Q: What surface of the target is the binder meant to cover?

A: A stretch of beta strands, with nearby loop and helix, on the DUF2796 domain-containing protein from Glaciecola. The structures here are computed, and every binding verdict is a forecast of interface quality, untested by experiment.

Q: The target sequence is: MSKKIIKRLTGALMVTVIVFHASILNAGPHVHGEAELTIAMENTSLQIQLLAPAADIVGFEHQAKTPQELKSMAGAKKALSQVAQLFVITGARCELSEVTIDMKDLVDAKRDTHAHHHDHLLNNITANYEYKCYSLDELSTIEVNAFDLFPALLRINSMWITERSQGSQVLSKTTRQIRID

The starting nanobody, numbered sequentially along its chain, is: DVQLVESGGGLVHPGGSLRLSCAASGRTSFRYSMGWFRQAPGKDREFVAAISRTGSKTYYADSVQGRFTISRDNDKNSVYLQMNSLKPEDTAVYYCAAGIFFLLLRLEEAYQYWGRGTQVTVSS

In silico complex, binder last:
């Protein structure tokens, strides 16, 4: 009769589940030099979204009016559209299917702010990137090179989610890879 | 940034219908995927329905498929849930949610903005 220590563990499967209530409910004021990056994966679809203060992307946060400011917006839109430079995906073969760059905060007609001081910290730029991926379940890392394109960015607060798991990682100029596990 | 206000809840007999509305204000809601979730007393909040940013894709929990219809009107910054053939099991607080993700729309984690909820009661 083989007796094992089998009976001793029936009640002790306490997994310390750190429940991430990751409410990236980012309704608060933005911080210059800090961006948010969100990554979602479902079946063959990969989505990446960058949310950044307008100042860190175009160099100002007021409504663009001068020719120089409009040129800066066009240049930033072009840089955000160079997706192969911006994101390096390893482990899966992905094809970009859509890019959406929203700069409405810089062109919105609702500039009736009575605060004419230096506090225009609420203007953001949002960039969305959609991919279709072969072997997405084999994705290992995403390298984020936004720091090279936008030197004013110092930190990127990243979060990724899948059907089974989620994680977060703070990125910097020297730590720019997101490991997907 | 975005505020969501639900309306249209109430008391209804089994087999009846209700139409929930969710009005969004602040930043434009047409940049967001929208969802409805519900929470019955003593239970976890659960997914009900979701609609993509453009309205081109819709998703439903199995328990409501064929009875509920989600729709959106981006000109009015509103999302709707038409609820037909209501059952006592549909009794819950219904929450509207808005999210920045285009995927995983059945998960609460996909949504960053939430309304305060509206009560739906299905009772004899």
């Amino acid at each position: 009769m083989s007796k094992k220590i089998i009976k001793r563990l029936t009640g002790a499967l306490m997994v310390t589940v750190i429940v991430f209530h990751a409410s990236i409910l980012n309704a608060g004021p933005h911080v210059h030099g800090e961006a948010e990056l969100t990554i979602a994966m479902e079946n063959t679809s990969l989505q990446i979204q960058l949310l950044a203060p307008a100042a860190d992307i175009v160099g100002f946060e007021h409504q663009a009016k001068t020719p120089q400011e409009l040129k800066s917006m066009a240049g930033a839109k072009k840089a955000l559209s160079q997706v192969a430079q911006l994101f390096v995906i390893t482990g899966a073969r992905c094809e970009l299917s859509e890019v959406t760059i929203d700069m409405k905060d810089l062109v919105d007609a609702k500039r009736d702010t009575h605060a004419h001081h230096h506090d225009h910290l609420l203007n953001n730029i949002t960039a969305n990137y959609e991919y279709k991926c072969y072997s997405l379940d084999e994705l290992s890392t995403i390298e984020v090179n936004a720091f090279d394109l936008f030197p004013a960015l110092l930190r990127i607060n990243s979060m990724w989610i899948t059907e089974r798991s989620q994680g977060s990682q703070v990125l910097s100029k020297t730590t720019r890879q997101i490991r997907i596990d | 940034d975005v505020q969501l206000v639900e309306s249209g809840g109430g008391l209804v007999h089994p087999g009846g219908s209700l139409r929930l509305s969710c009005a969004a204000s602040g930043r434009t809601s047409f940049r967001y995927s929208m969802g409805w979730f519900r929470q019955a007393p003593g239970k976890d909040r659960e997914f009900v329905a979701a609609i993509s940013r453009t309205g081109s894709k819709t998703y439903y929990a199995d328990s409501v498929q064929g009875r509920f219809t989600i729709s959106r009107d981006n000109d009015k910054n509103s999302v709707y849930l038409q609820m037909n053939s209501l059952k006592p099991e549909d009794t819950a607080v219904y929450y509207c949610a808005a999210g920045i993700f285009f995927l995983l729309l059945r998960l609460e984690e996909a949504y960053q903005y939430w309304g305060r909820g509206t009560q739906v009661t299905v009772s004899s």

Each candidate modifies the parent, meaning the best design so far. What do Glu109→Ser and Tyr111→Leu do in the binder's CDR3?

A: They are predicted to weaken binding. A negative charge and an aromatic ring are lost, but neither parent nor candidate is placed reliably on the target, so no contact explains the decline.

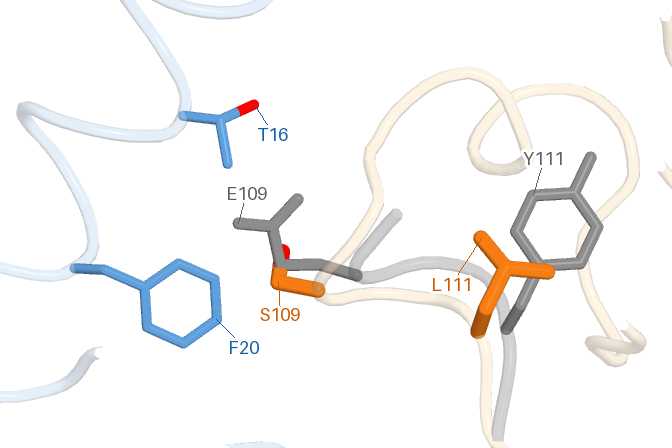
Glu109→Ser and Tyr111→Leu near target Thr16 and Phe20, with the old binder laid onto the new pose, old side chains gray, new ones orange and target residues blue. These views use one predicted model apiece and draw its polar contacts as dashes; the description keeps to bonds found in a majority of the models.

Q: What about Phe101→Ser with Gln112→Leu, also in CDR3?

A: Predicted affinity stays about level. One position turns polar and the other hydrophobic, and the binder's placement remains uncertain.

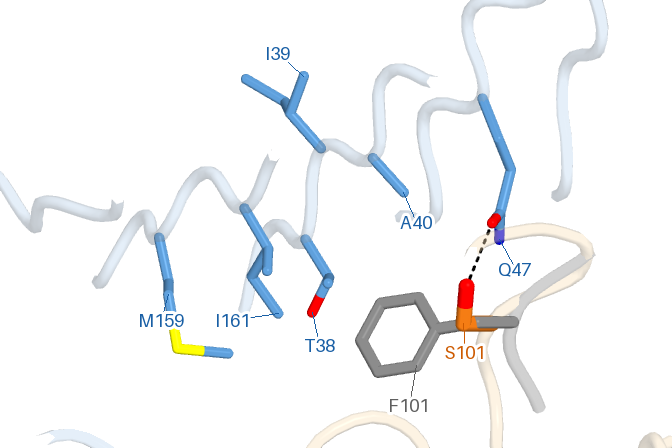
Phe101→Ser with target Thr38, Ala40, Gln47 and Ile161.

Q: And Phe30→Glu in CDR1 with Leu103→His in CDR3?

A: This candidate is predicted to bind more weakly. Both substitutions make a hydrophobic side chain more polar, though without a dependable pose neither can be blamed.

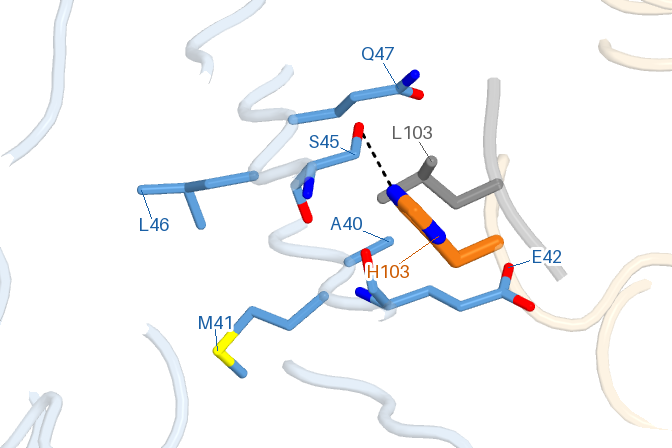
Leu103→His with target Ala40, Glu42 and Gln47.

Q: How do Leu104→Gly and Arg106→Pro fare?

A: Predicted affinity decreases. Glycine loosens a backbone and proline constrains it, so CDR3 may change shape, but there are no trustworthy contacts to check.

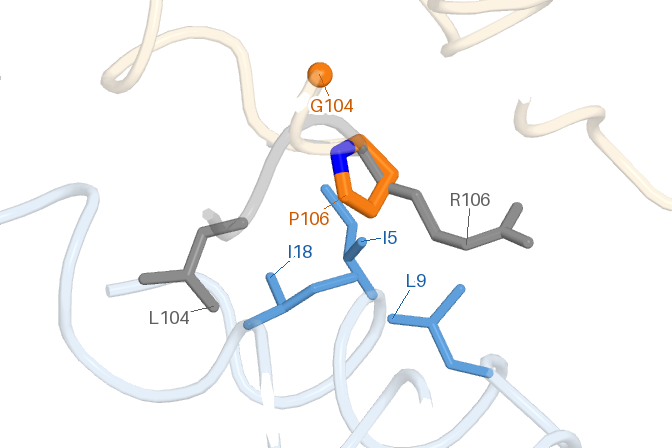
Leu104→Gly and Arg106→Pro with target Ile5, Leu9 and Ile18, the old binder laid onto the new pose.

Q: Suppose the binder takes Phe30→Tyr and Tyr111→Val?

A: The pair is predicted to diminish binding. CDR1 gains a hydroxyl and CDR3 loses a ring. The pose is still unresolved, leaving the cause open and the starting design as parent.

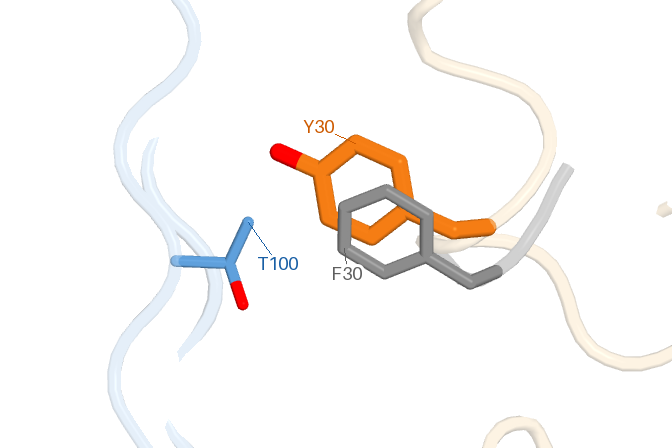
Phe30→Tyr near target Thr100, the old binder laid onto the new pose.

Q: What does Phe102→Asp do alone in CDR3?

A: It is predicted to boost binding greatly, and this candidate becomes the parent. The binder now has a well-defined position, yet its Asp102 only grazes target Glu42 and Gln47. Its neighbours make the substantial contacts, with binder Ile100, Phe101 and Leu103 lying against the target's strands. Perhaps a small, water-friendly residue amid this hydrophobic run helps the loop settle in one arrangement.

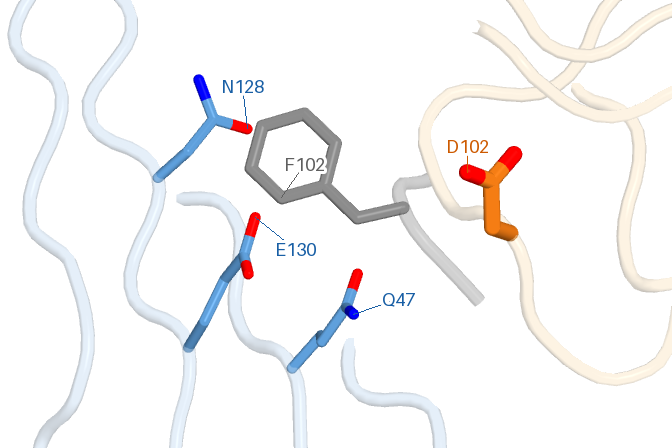
Phe102→Asp with target Gln47, Asn128 and Glu130.

Q: What happens with Phe101→Ser on this parent?

A: Predicted affinity decreases sharply. The binder's Phe101 spreads across target Thr38, Ile39, Ala40, Gln47, Ile48 and Gln49, whereas with serine the model cannot place the binder reliably. Serine is probably too small and polar to cover that patch. The same substitution, paired with Gln112→Leu, made little difference earlier, presumably because there was no settled interface to lose.

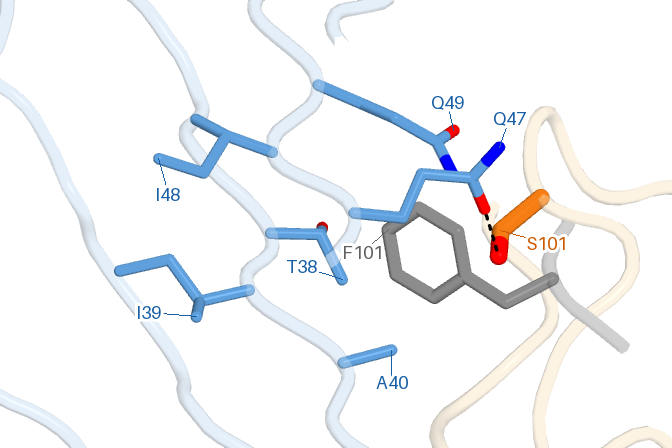
Phe101→Ser with target Thr38, Ile39, Ala40, Gln47, Ile48 and Gln49.

Q: And Ile100→Glu with Leu103→Arg?

A: Together they are predicted to weaken binding severely. In the parent, binder Ile100 rests on target Thr38 and Gln49, and binder Leu103 on target Ala40, Glu42, Ser45 and Gln47. With charges at both positions, the defined pose disappears. Burying a charge is costly, which may be the reason, but the two effects cannot be separated.

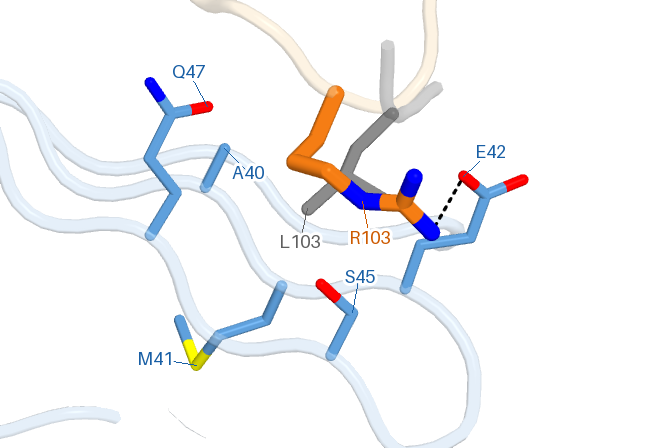
Leu103→Arg with target Ala40, Met41, Glu42, Ser45 and Gln47.

Q: How about Leu104→Glu and Glu109→Asp?

A: The candidate is predicted to bind far more weakly, and its placement becomes uncertain. The parent's Leu104 makes a backbone hydrogen bond to target Glu42 and lies against that residue, Ile161, Thr162 and Glu163. Its Glu109 leans on target Ile161 and Gln166. A new carboxylate between the target's Glu42 and Glu163 would plausibly be repelled, although the shorter side chain at 109 may contribute.

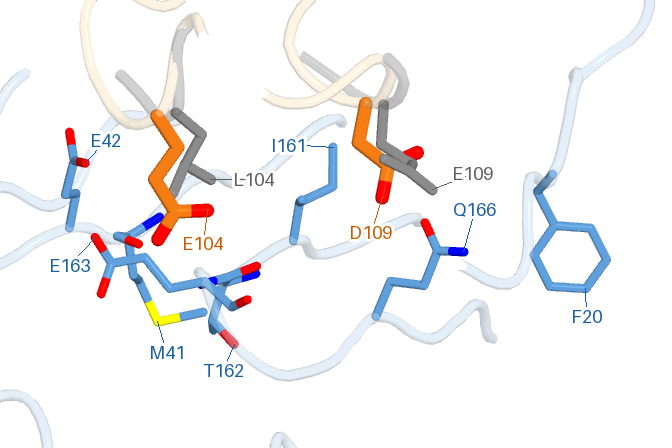
Leu104→Glu and Glu109→Asp with target Glu42, Ile161, Glu163 and Gln166, the candidate laid onto the parent's pose.

Q: What comes of Ile100→Val with Glu109→Gly?

A: Predicted affinity increases, and both substitutions carry forward. Binder Val100 keeps isoleucine's contacts with target Thr38 and Gln49, while binder Gly109 only brushes target Ile161 and Gln166. Elsewhere, binder Leu107 now settles on target Ile161, and binder Gln112 on target Thr38. Trimming the side chains may let the loop sit closer, though neither substitution is tested alone.

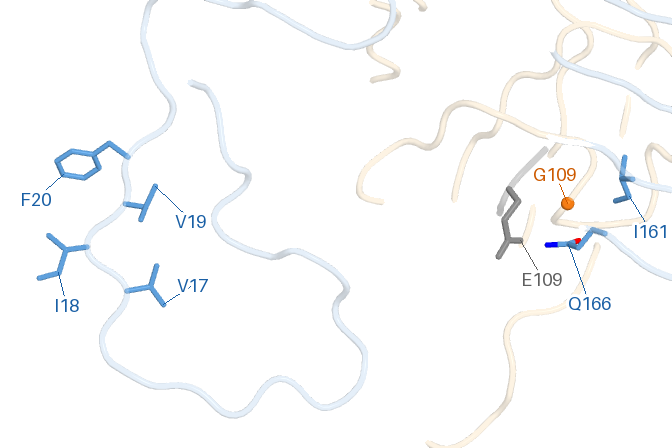
Glu109→Gly with target Phe20, Ile161 and Gln166.

Q: And Phe101→Leu with Leu104→Asn?

A: These are predicted to strengthen binding, giving a new parent. Binder Leu101 covers the same patch as phenylalanine, apart from target Gln49. Binder Asn104 gives up target Ile161, Thr162 and Glu163, but keeps the contact and backbone hydrogen bond with Glu42 and adds a hydrogen bond to the backbone of target Met41.

The backbone of binder Asp102 now hydrogen bonds to target Gln47, and binder Leu103 extends to target Met41 and Leu46, while binder Gln112 leaves target Thr38. A neutral amide seems well suited to an exposed strand backbone beside an acidic residue, but the credit belongs to the pair.

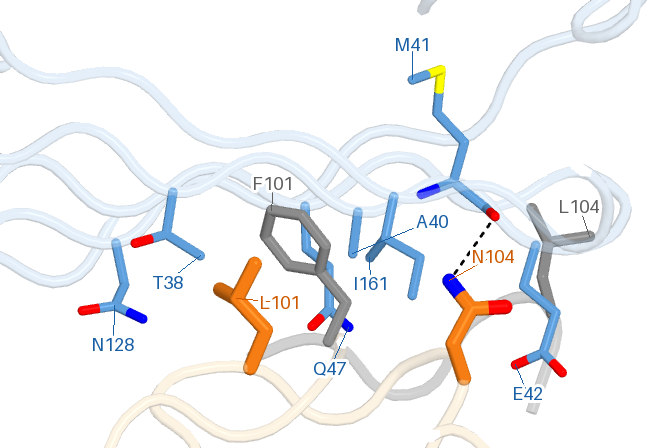
Phe101→Leu and Leu104→Asn with target Thr38, Ala40, Met41, Glu42 and Gln47.

Q: What about Leu103→Arg with Ala110→Thr?

A: Predicted affinity decreases steeply, and no reliable pose remains. The parent's Leu103 nestles among target Ala40, Met41, Glu42, Ser45, Leu46 and Gln47, while its Ala110 just skims target Ile161. Arginine might seem a good partner for Glu42, yet both candidates carrying it lose the pose. That suggests this site prefers a compact hydrophobic group, with the caveat that each has a second substitution.

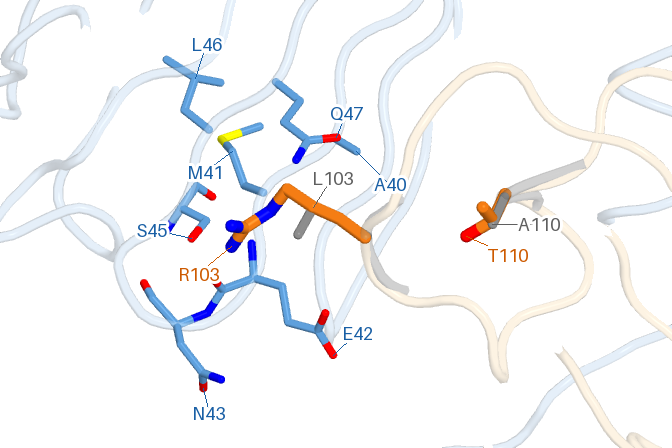
Leu103→Arg and Ala110→Thr with target Ala40, Glu42, Leu46 and Gln47, the candidate laid onto the parent's pose.

Q: Does Arg106→Asn in CDR3 change anything?

A: Predicted binding is essentially unchanged, so the parent stays. Neither side chain holds a consistent contact with the target, which fits the positive charge being dispensable.

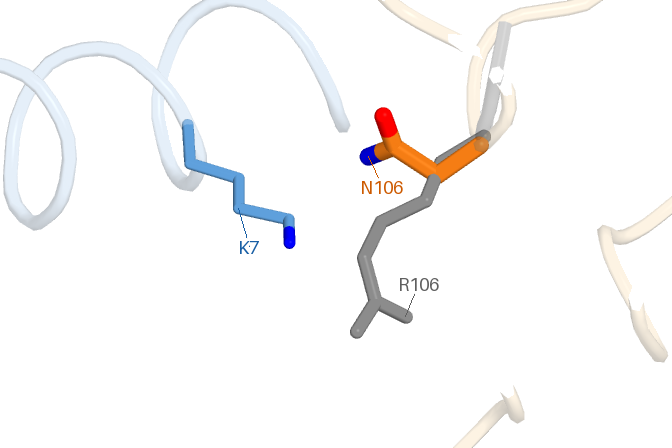
Arg106→Asn with target Lys7.

Q: How do Leu101→Ile and Gly109→Asn compare with the parent?

A: They are predicted to diminish binding strongly. Binder Ile101 retains target Thr38, Ala40 and Gln47 but loses Ile39 and Ile48. Binder Asn109 presses on target Ile161 and Gln166 and hydrogen bonds to the latter. The binder moves, however, and its Asn104 and Leu107 no longer rest against target Glu42 and Ile161, respectively. Isoleucine's branching near the backbone may fit poorly, or the added bulk at 109 may displace the loop.

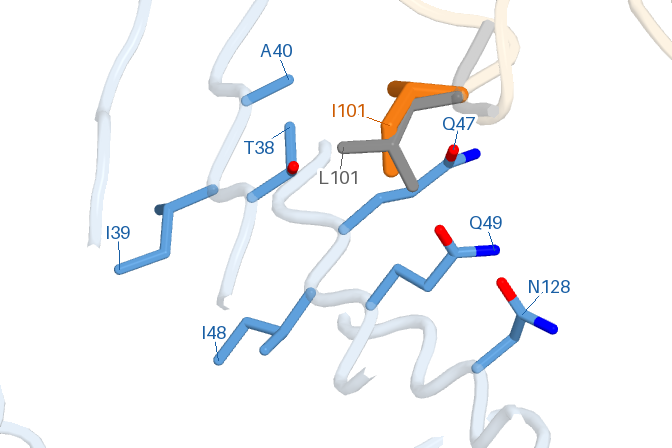
Leu101→Ile with target Thr38, Ile39, Ala40, Gln47 and Ile48.

Q: What does Arg53→Pro do in CDR2?

A: The binder is predicted to bind much more weakly. Its Arg53 makes only glancing contact with target Asn128, and proline has no lasting contact. That loss seems too small to explain the result. The binder also repositions, with its Asn104 no longer lying against target Glu42, so proline may be distorting CDR2 and indirectly disturbing CDR3.

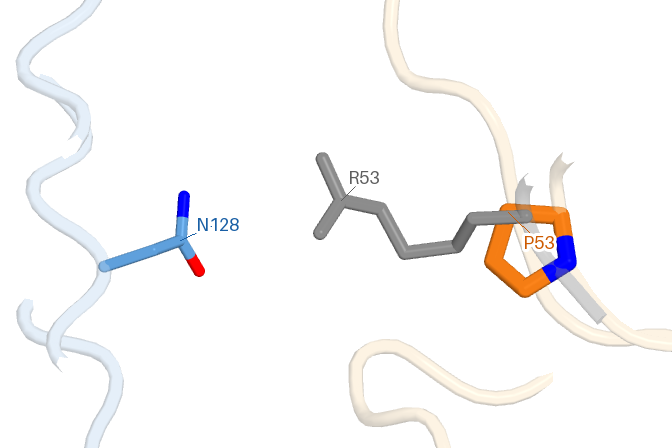
Arg53→Pro with target Asn128.

Q: And Val100→Asn with Leu101→Asn?

A: Predicted affinity decreases by a wide margin. Binder Asn100 hydrogen bonds to target Thr38 and Gln49, which valine simply rests against. Binder Asn101 also hydrogen bonds to Thr38 and still meets target Ala40 and Gln47, but loses Ile39 and Ile48. The binder shifts, bringing its Phe30 onto target Thr126 and its Gln112 onto target Thr38. The new hydrogen bonds probably cannot repay the lost hydrophobic cover, since amides already bond well with water.

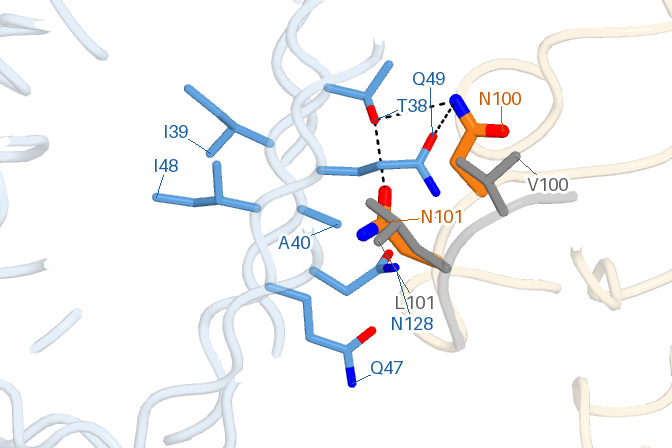
Val100→Asn and Leu101→Asn with target Thr38, Ala40, Gln47 and Gln49.

Q: Which design comes out best overall?

A: The one carrying Ile100→Val, Phe101→Leu, Phe102→Asp, Leu104→Asn and Glu109→Gly. It has a confidently modelled interface and is predicted to bind far more tightly than the start.

Its sequence is: DVQLVESGGGLVHPGGSLRLSCAASGRTSFRYSMGWFRQAPGKDREFVAAISRTGSKTYYADSVQGRFTISRDNDKNSVYLQMNSLKPEDTAVYYCAAGVLDLNLRLEGAYQYWGRGTQVTVSS

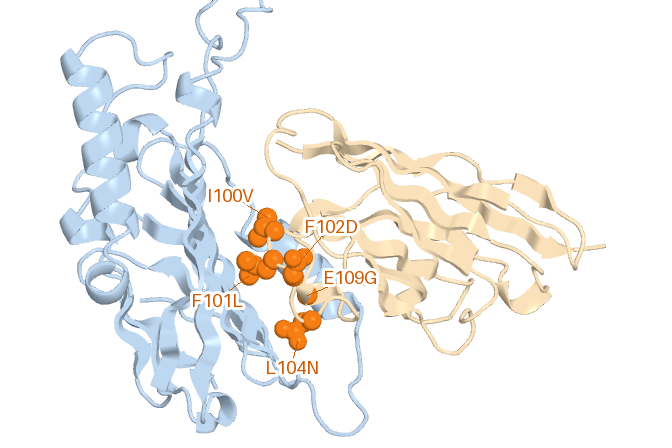
The whole final complex, with the target pale blue, the binder pale orange and the side chains that differ from the start as orange spheres.

Q: So what does this target want from a binder?

A: The predictions favor a CDR3 lying along the target's strands between Thr38 and Gln49, with hydrophobic side chains at binder positions 100, 101 and 103. Valine or isoleucine serves at 100, leucine or phenylalanine at 101, and leucine at 103. At binder position 102, aspartate is strongly preferred to phenylalanine, the clearest gain from a lone substitution. Asparagine at 104 suits the target's Met41 and Glu42, and glycine at 109 accompanies binder Leu107 resting on target Ile161, though both arrive in paired changes.

Around that core, binder Phe30 meets target Asn128, and the framework's Arg45 and Trp114 meet target Phe20. Binder position 106 accepts arginine or asparagine.

The predictions argue against serine at binder position 101 and proline at 53. Less certainly, they disfavor polar or charged groups at 100 and 103, an acid at 104, and Ile101 combined with Asn109. Extra hydrogen bonds do not appear to help when they come at the expense of close hydrophobic contact with the strands.